# A nanobody against a mixed helical surface of a VapC toxin

A surface that interleaves nonpolar and charged side chains poses a chemical problem: a binder must cover the former without stripping water from the latter and leaving them unpaired. The largely helical site considered here, on a type II toxin-antitoxin system VapC family toxin from Nitrospira, is such a surface. All structures and outcomes below are computational predictions, untested by experiment.

Target sequence: MTGLDTKVLVRYLVQDAPAKSKAATQLIEKQCSQENPGFLNHLVLCETLWILEGCYRQTKETLVKTIEHVLRVAQLRVEDPQLVWQALDDYRKSRADFADHLLSRMNGGHDCTTTVTFDRDAGKSPGFSLLQ

Starting nanobody: QVKLEESGGGLVQAGRSLRLSCAASEHLSSLLAMGWFRQAPGKERESVAVIIIVLDEISYADSVKGRFTISRDNAKKTLYLQMNSLKPEDTAVYYCAAISRSSGSKWSWGQGTQVTVSS

Structure prediction before any mutation:
């Protein structure tokens, strides 16, 4: 099982650097498989979405579709995919970032009854409490 | 949250050069992206030059390609913008900005530095 960093995933998704995007595609589509997948942890997912939104100006709708695609690709394995699906559903309903919702779901998996935040958008979502 | 402080702005004649600096409160390698943006009076803020640090990629606005160069000095925690062949159209407030892991997808902004290009 091969760990993939943020750069490899972004090159694969965006296809904006001909040589590096081709290399990322060959790695994921030809060298990775369901039996020997590329691994994506939660940090890489969050960094990828931040870059896609902040630098590539992708819409929330596109970001949601991107996460769904990554979760469904047989050649890729996502860290704790149940938490990622839950965070994705939260993200659809919220103005807060995907990473906020993933944080809350991860904390809930460790028996946290709430996640305390200064972020007013996150604080409006279930699972958060706003600290004023 | 990363703190950003711009310097190096001023009044300059068209055709001349100016270098902007941006001091960051944290190591540049810990940031996802940094960049220079500008806002002219009555216009929306626009990107000028962006480095996506995690990708090792630089992009420029078409209006500045070949004239402006973004660079960084990691030891000094400083981002630079070298502006050559300045035009009156480059007159704006220039902002340094960064995306950190703590800011999510949102840019953190400096206070800006004025650049005025006289014809």
């Amino acid at each position: 099982m091969t760990g993939l960093d943020t750069k490899v995933l972004v090159r694969y998704l965006v296809q904006d650097a001909p040589a590096k995007s081709k290399a990322a595609t060959q790695l994921i589509e030809k060298q990775c498989s369901q039996e020997n997948p590329g691994f994506l942890n939660h940090l890489v997912l969050c960094e990828t979405l931040w870059i896609l939104e902040g630098c590539y100006r992708q819409t929330k709708e596109t970001l949601v579709k991107t996460i769904e695609h990554v979760l469904r690709v047989a050649q890729l394995r996502v860290e704790d995919p149940q938490l990622v699906w839950q965070a994705l559903d939260d993200y659809r309903k919220s103005r807060a970032d995907f990473a906020d919702h993933l944080l809350s779901r991860m904390n809930g998996g460790h028996d946290c009854t709430t996640t305390v935040t200064f972020d007013r958008d996150a604080g409006k979502s279930p699972g958060f409490s706003l600290l004023q | 949250q990363v703190k950003l402080e711009e310097s190096g702005g001023g009044l300059v004649q068209a055709g001349r050069s100016l270098r902007l600096s941006c001091a960051a409160s944290e190591h540049l390698s810990s940031l996802l992206a940094m960049g220079w943006f500008r806002q002219a009076p009555g216009k929306e803020r626009e990107s000028v030059a962006v480095i996506i640090i995690v990708l090792d990629e630089i992009s420029y606005a078409d209006s500045v390609k070949g004239r402006f160069t973004i660079s960084r000095d990691n030891a000094k925690k400083t981002l630079y913008l070298q502006m050559n062949s300045l035009k009156p159209e480059d007159t704006a407030v220039y902002y340094c900005a960064a995306i950190s892991r703590s800011s999510g997808s949102k840019w953190s902004w400096g206070q800006g530095t004025q650049v005025t290009v006289s014809s």

Numbering is sequential along each chain and follows no antibody scheme. In the starting binder, L32 of CDR1 rests against target E47 and W50. CDR2 presents I52, V54, L55 and E57 to a patch that includes target R11, I51 and Y56, while CDR3 meets target E47, W50, E53 and G54. Each mutant is made from the running best, initially this design.

## The CDR3 and CDR2 contacts

The mutant with G to F at position 104 is predicted to perform far worse than the running best. The glycine only grazes target W50 and D97, and with phenylalanine the binder cannot be placed reliably, so the cause remains unclear.

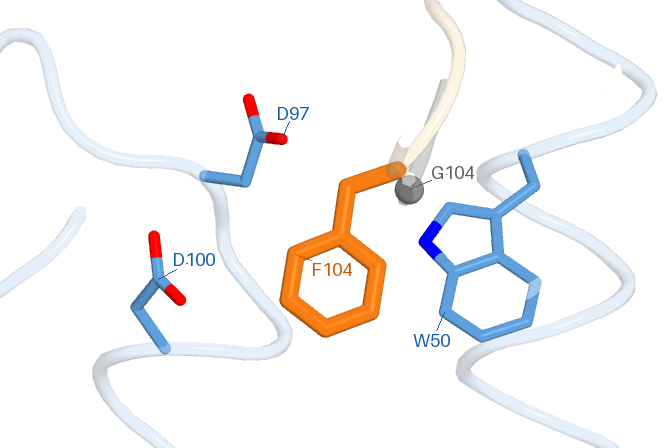
G to F at position 104, with the old residue in gray, the new side chain in orange and target W50, D97 and D100 in blue. In every panel, a dashed line is a polar contact in that particular model; the description keeps to bonds found in a majority of the models.

Applied to the running best, R to L at position 101 strongly disfavors predicted binding. Arginine forms a salt bridge with target E47 and lies against W50, whereas the mutant has no dependable binding geometry. Leucine is shorter and uncharged, and plausibly leaves the carboxylate without a partner.

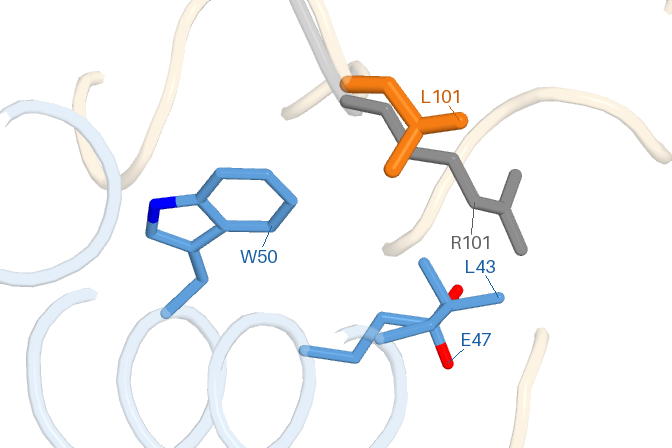
R to L at position 101, with target L43, E47 and W50.

Computed affinity after I to V at position 52 and G to Q at position 104 is reduced. Binder I52 normally touches target C55 and Y56, and valine offers less nonpolar surface. No trustworthy complex emerges, however, and the two mutations cannot be separated.

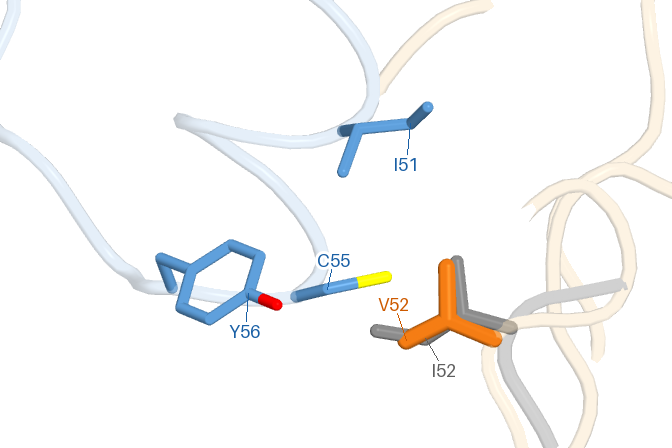
I to V at position 52, with target I51, C55 and Y56.

The mutant with S to G at position 105 is expected to gain affinity, and becomes the running best. Serine contacts target W50 and hydrogen bonds to E53; glycine merely brushes W50 and G54, but binder W107 now settles against target G54. A smaller, more flexible residue may let the loop seat well enough to outweigh the lost hydrogen bond.

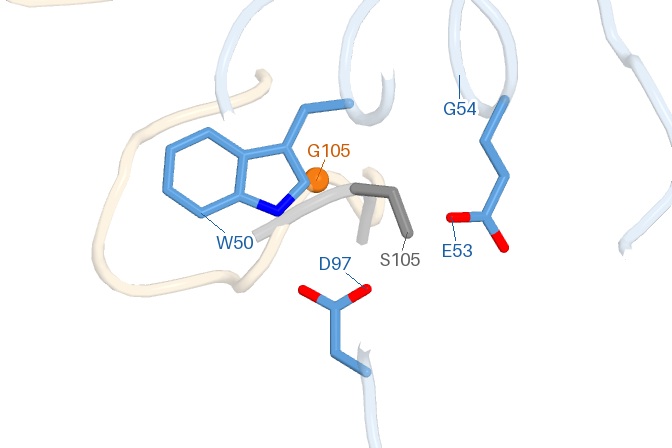
S to G at position 105, with target W50, E53, G54 and D97.

With E to K at position 57 and G to L at position 104, the modelled grip loosens. Residue 57 exchanges a salt bridge to target R11 for one to D16. Leucine keeps the backbone hydrogen bond that binder G104 now makes to target W50 and adds packing there, but binder V54 loses target T6. Neither mutation can be singled out.

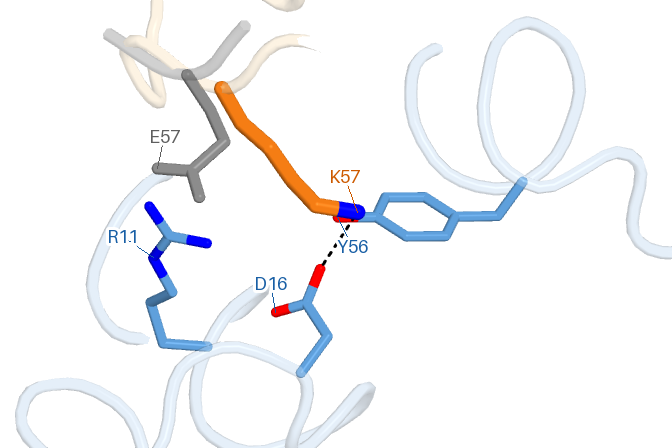
E to K at position 57, with target R11, D16 and Y56.

The mutant combining L to W at position 55 with R to M at position 101 performs far worse in prediction. It replaces a leucine fitted against target K7, V10 and R11 with a bulky ring, and removes the charge paired with target E47. Either could explain why no convincing complex is found.

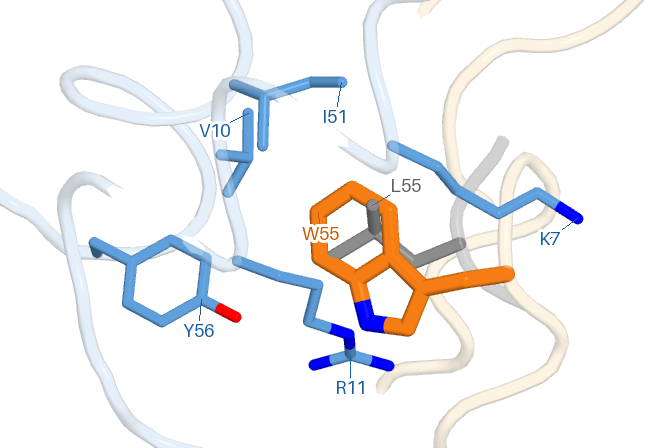
L to W at position 55, with target K7, V10, R11 and Y56.

## Around target W50 and G54

Changing L to D at position 32 is computed to disfavor binding strongly. Leucine lies against target E47 and W50, and the mutant's position is uncertain. Aspartate would remove nonpolar cover from the indole and bring a negative charge toward the glutamate.

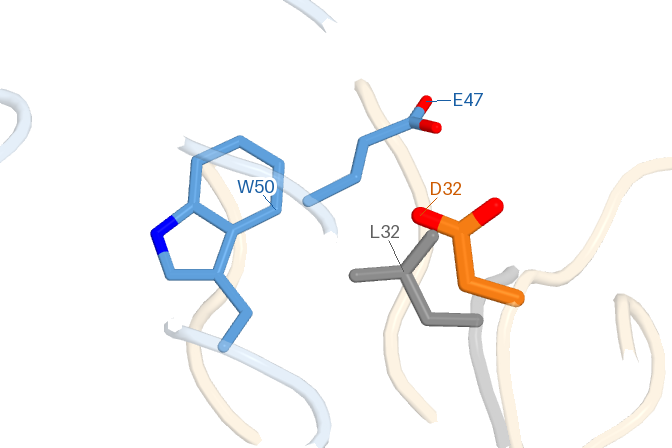
L to D at position 32, with target E47 and W50.

Predicted affinity after G to K at position 104 and G to L at position 105 is greatly reduced. Both glycines sit by target W50, so added bulk may crowd the loop, although no reliable structure is available to confirm this.

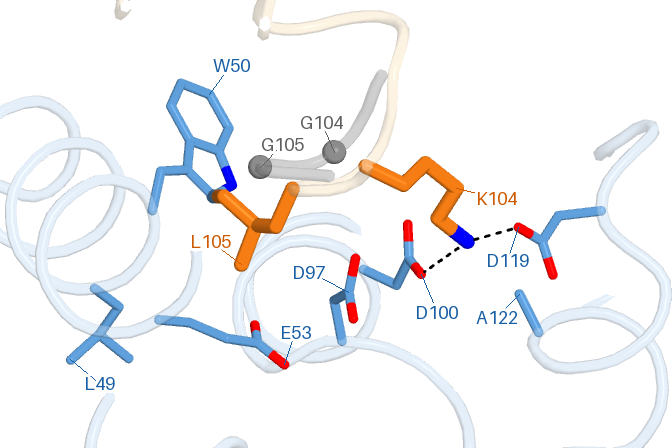
G to K at position 104 and G to L at position 105, with target W50, E53, D97 and D100.

The mutant with L to N at position 32 is expected to lose much affinity. Asparagine leaves target E47 and W50 for I51, and binder W107 stops packing against target G54. New contacts from binder L55 to target Y56 and binder R101 to target L43 do not compensate. Since a neutral amide also fares badly, position 32 probably needs nonpolar character.

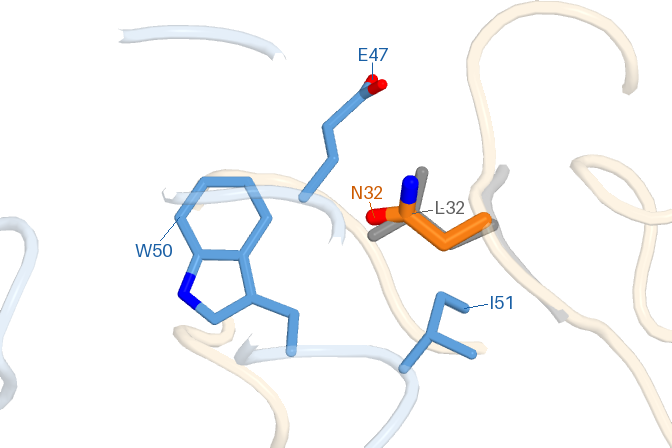
L to N at position 32, with target E47, W50 and I51.

With I to M at position 99, the modelled grip tightens, and the mutation is carried forward. Both side chains rest on target G54, while binder L55 regains contact with target Y56. Unbranched methionine may adapt better to the helix surface exposed at a glycine, though the contacts explain little of the gain.

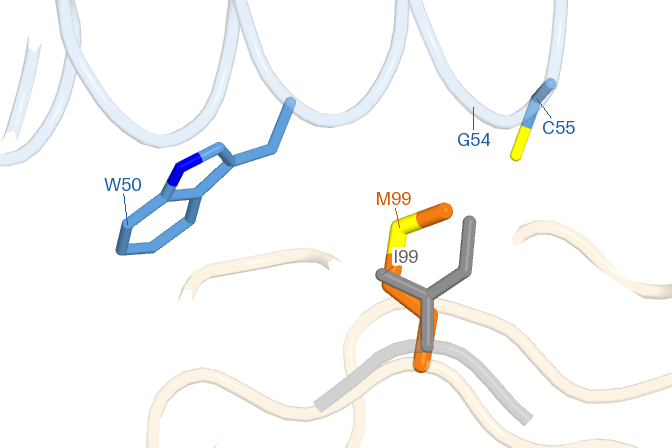
I to M at position 99, with target W50, G54 and C55.

## The charged residues of the site

The mutant with G to R at position 104 is predicted to perform on par with the running best, and is not retained. Arginine keeps the backbone hydrogen bond to target W50, lies against that residue and forms salt bridges with target D100 and D119. The cost of desolvating and ordering a long charged side chain may cancel these additions.

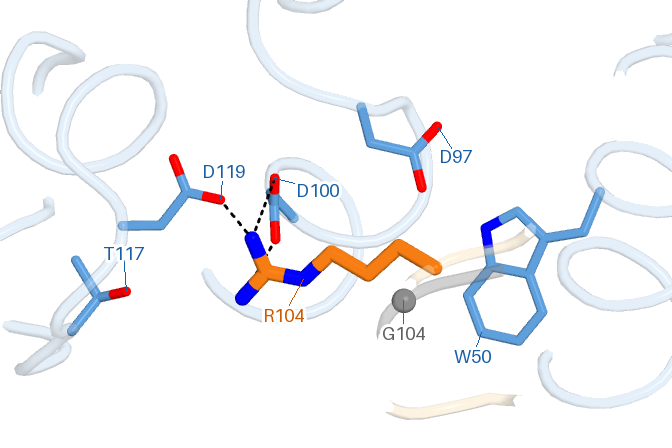
G to R at position 104, with target W50, D97, D100 and D119.

Applied together, E to S at position 57 and G to R at position 104 favor predicted binding, giving a new running best. Arginine again engages target W50 and D100, while serine gives up the salt bridge to target R11 and scarcely reaches it. Because the arginine alone is neutral, the serine appears to matter, either independently or in combination. The contacts do not reveal why.

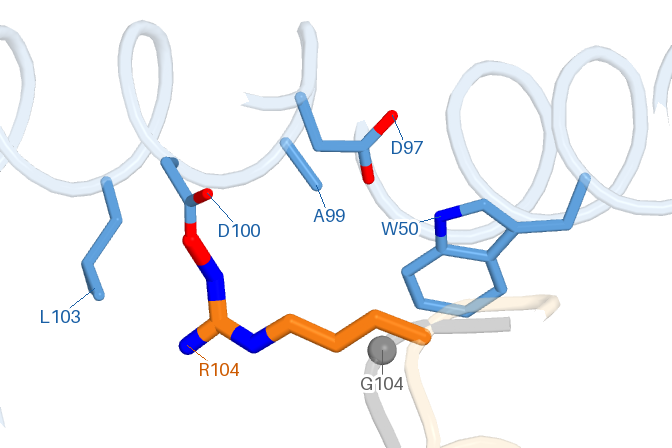
G to R at position 104, with target W50, A99, D100 and L103.

Computed affinity after R to K at position 101 is reduced. Lysine preserves both the salt bridge to target E47 and the contact with W50, so no lost partner accounts for the result. The flat guanidinium of arginine may simply suit a carboxylate and an indole better than an ammonium group does.

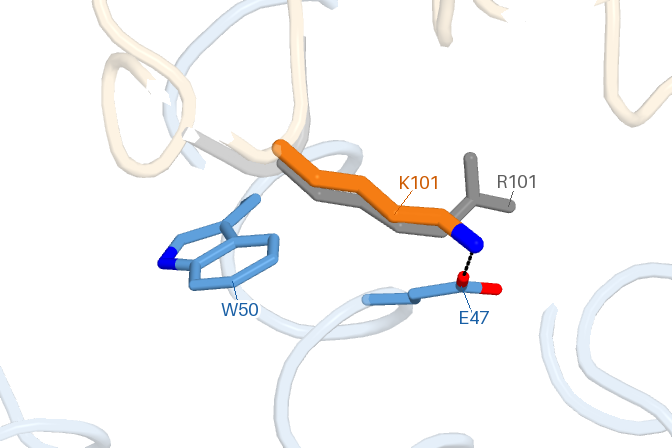
R to K at position 101, with target E47 and W50.

## Packing across the three loops

The mutant with L to Y at position 55 and R to W at position 104 is expected to lose affinity sharply. Tyrosine gains a hydrogen bond to target Y56 but loses the backbone bond to R11. Tryptophan reaches target A99 and L103, trading the D100 salt bridge for a hydrogen bond. Binder I52 and M99 find new contacts, yet V54, M99 and R101 part from target I51, C55 and W50 respectively, suggesting that the rings together disturb the wider fit.

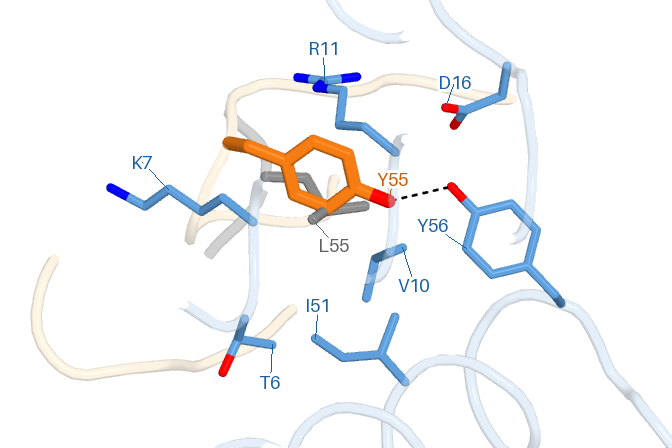
L to Y at position 55, with target K7, V10, R11 and Y56.

With V to A at position 54 and G to D at position 105, the modelled grip loosens greatly. Alanine forfeits most of valine's packing against target T6 and I51. Aspartate meets target W50 but sits near the like charges of E53 and D97. Binder R104 gains a salt bridge to target D97 and loses its backbone bond to W50. Lost packing and repulsion may both contribute.

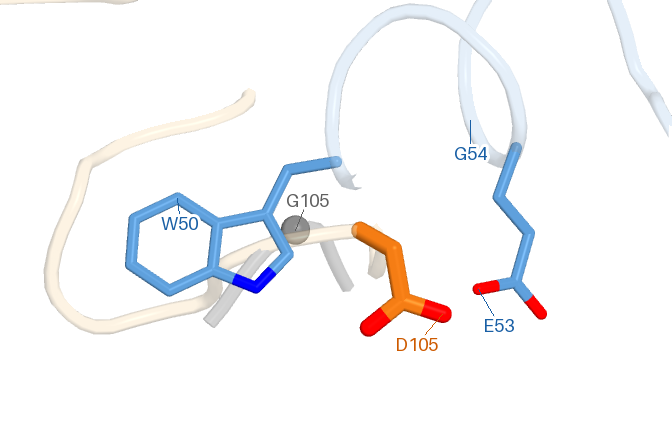
G to D at position 105, with target W50, E53 and G54.

The mutant with S to H at position 57 and G to D at position 105 performs worse in prediction. Histidine hydrogen bonds to target R11, which binder L55 ceases to pack against. Aspartate again approaches the target's acids, and binder R104 makes the same exchange of partners. This recurrence casts suspicion on the aspartate without isolating it.

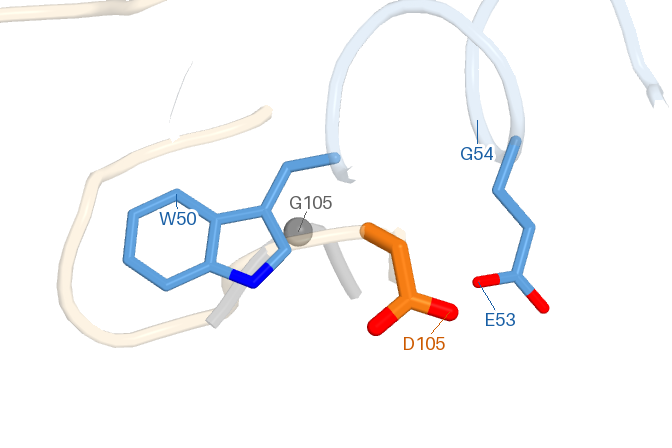
G to D at position 105, shown beside target W50, E53 and G54.

Applied to the running best, M to V at position 99 disfavors computed binding. Methionine by now spans target G54 and C55, whereas valine, apparently too short, holds no lasting contact. Binder R104 also loses its backbone bond to target W50, and a new salt bridge from binder K106 to target E53 does not make up the difference.

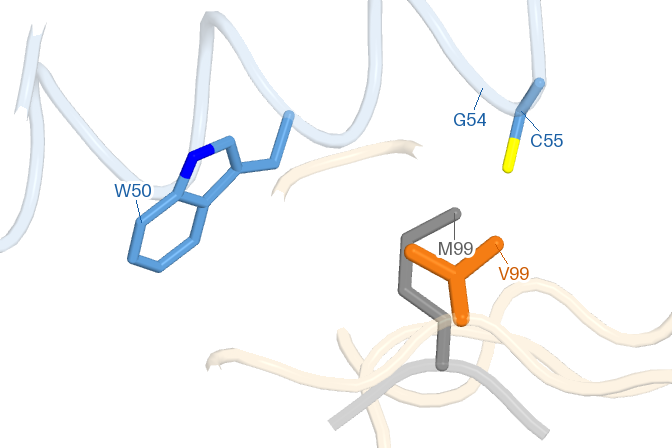
M to V at position 99, with target W50, G54 and C55.

Predicted affinity after L to D at position 32 and R to F at position 104 is greatly reduced. Aspartate disengages from the target, and phenylalanine touches target W50 without the backbone bond or the D100 salt bridge. The nanobody shifts, making new contacts with target K7, C55 and R57 while binder V54 leaves target I51 and binder M99 leaves target G54 and C55. The aspartate, damaging alone in an earlier background, could suffice to explain this.

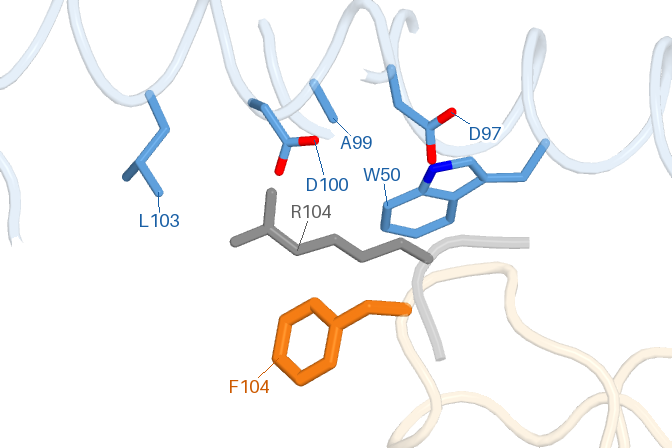
R to F at position 104, with target W50, D97 and D100.

## The assembled interface

The best design overall carries E to S at position 57, I to M at position 99, G to R at position 104 and S to G at position 105. It is predicted to bind far better than the starting nanobody, with moderate confidence in the modelled interface.

Final sequence: QVKLEESGGGLVQAGRSLRLSCAASEHLSSLLAMGWFRQAPGKERESVAVIIIVLDSISYADSVKGRFTISRDNAKKTLYLQMNSLKPEDTAVYYCAAMSRSSRGKWSWGQGTQVTVSS

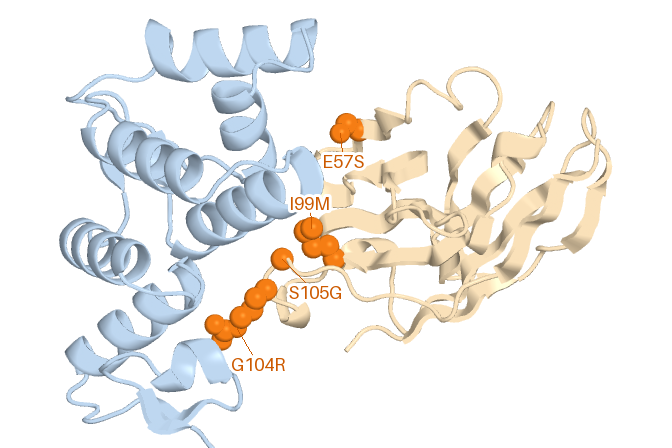
The whole final complex, with the target pale blue, the binder pale orange and side chains that differ from the start as orange spheres.

The predictions favor a binder that surrounds target W50 and pairs with the acids beside it. This calls for nonpolar leucine at position 32 and for arginine, in preference to lysine, at position 101 opposite target E47. Arginine at position 104 reaches target D100, although a gain appears only alongside serine at position 57. Over target G54 and C55, the favored arrangement is a long, flexible methionine at position 99, with glycine at 105 and W107 lying close. Binder I52, V54 and L55 supply aliphatic packing, though their replacements are tested only in double mutants.

The predictions discourage polar residues at position 32, loss of charge at 101 and a short side chain at 99. Less directly, they argue against aromatic rings at 55 and 104, and against bulk or negative charge at 105. An added salt bridge is no assurance of stronger predicted binding on this surface, particularly when existing packing or backbone hydrogen bonds are lost with it.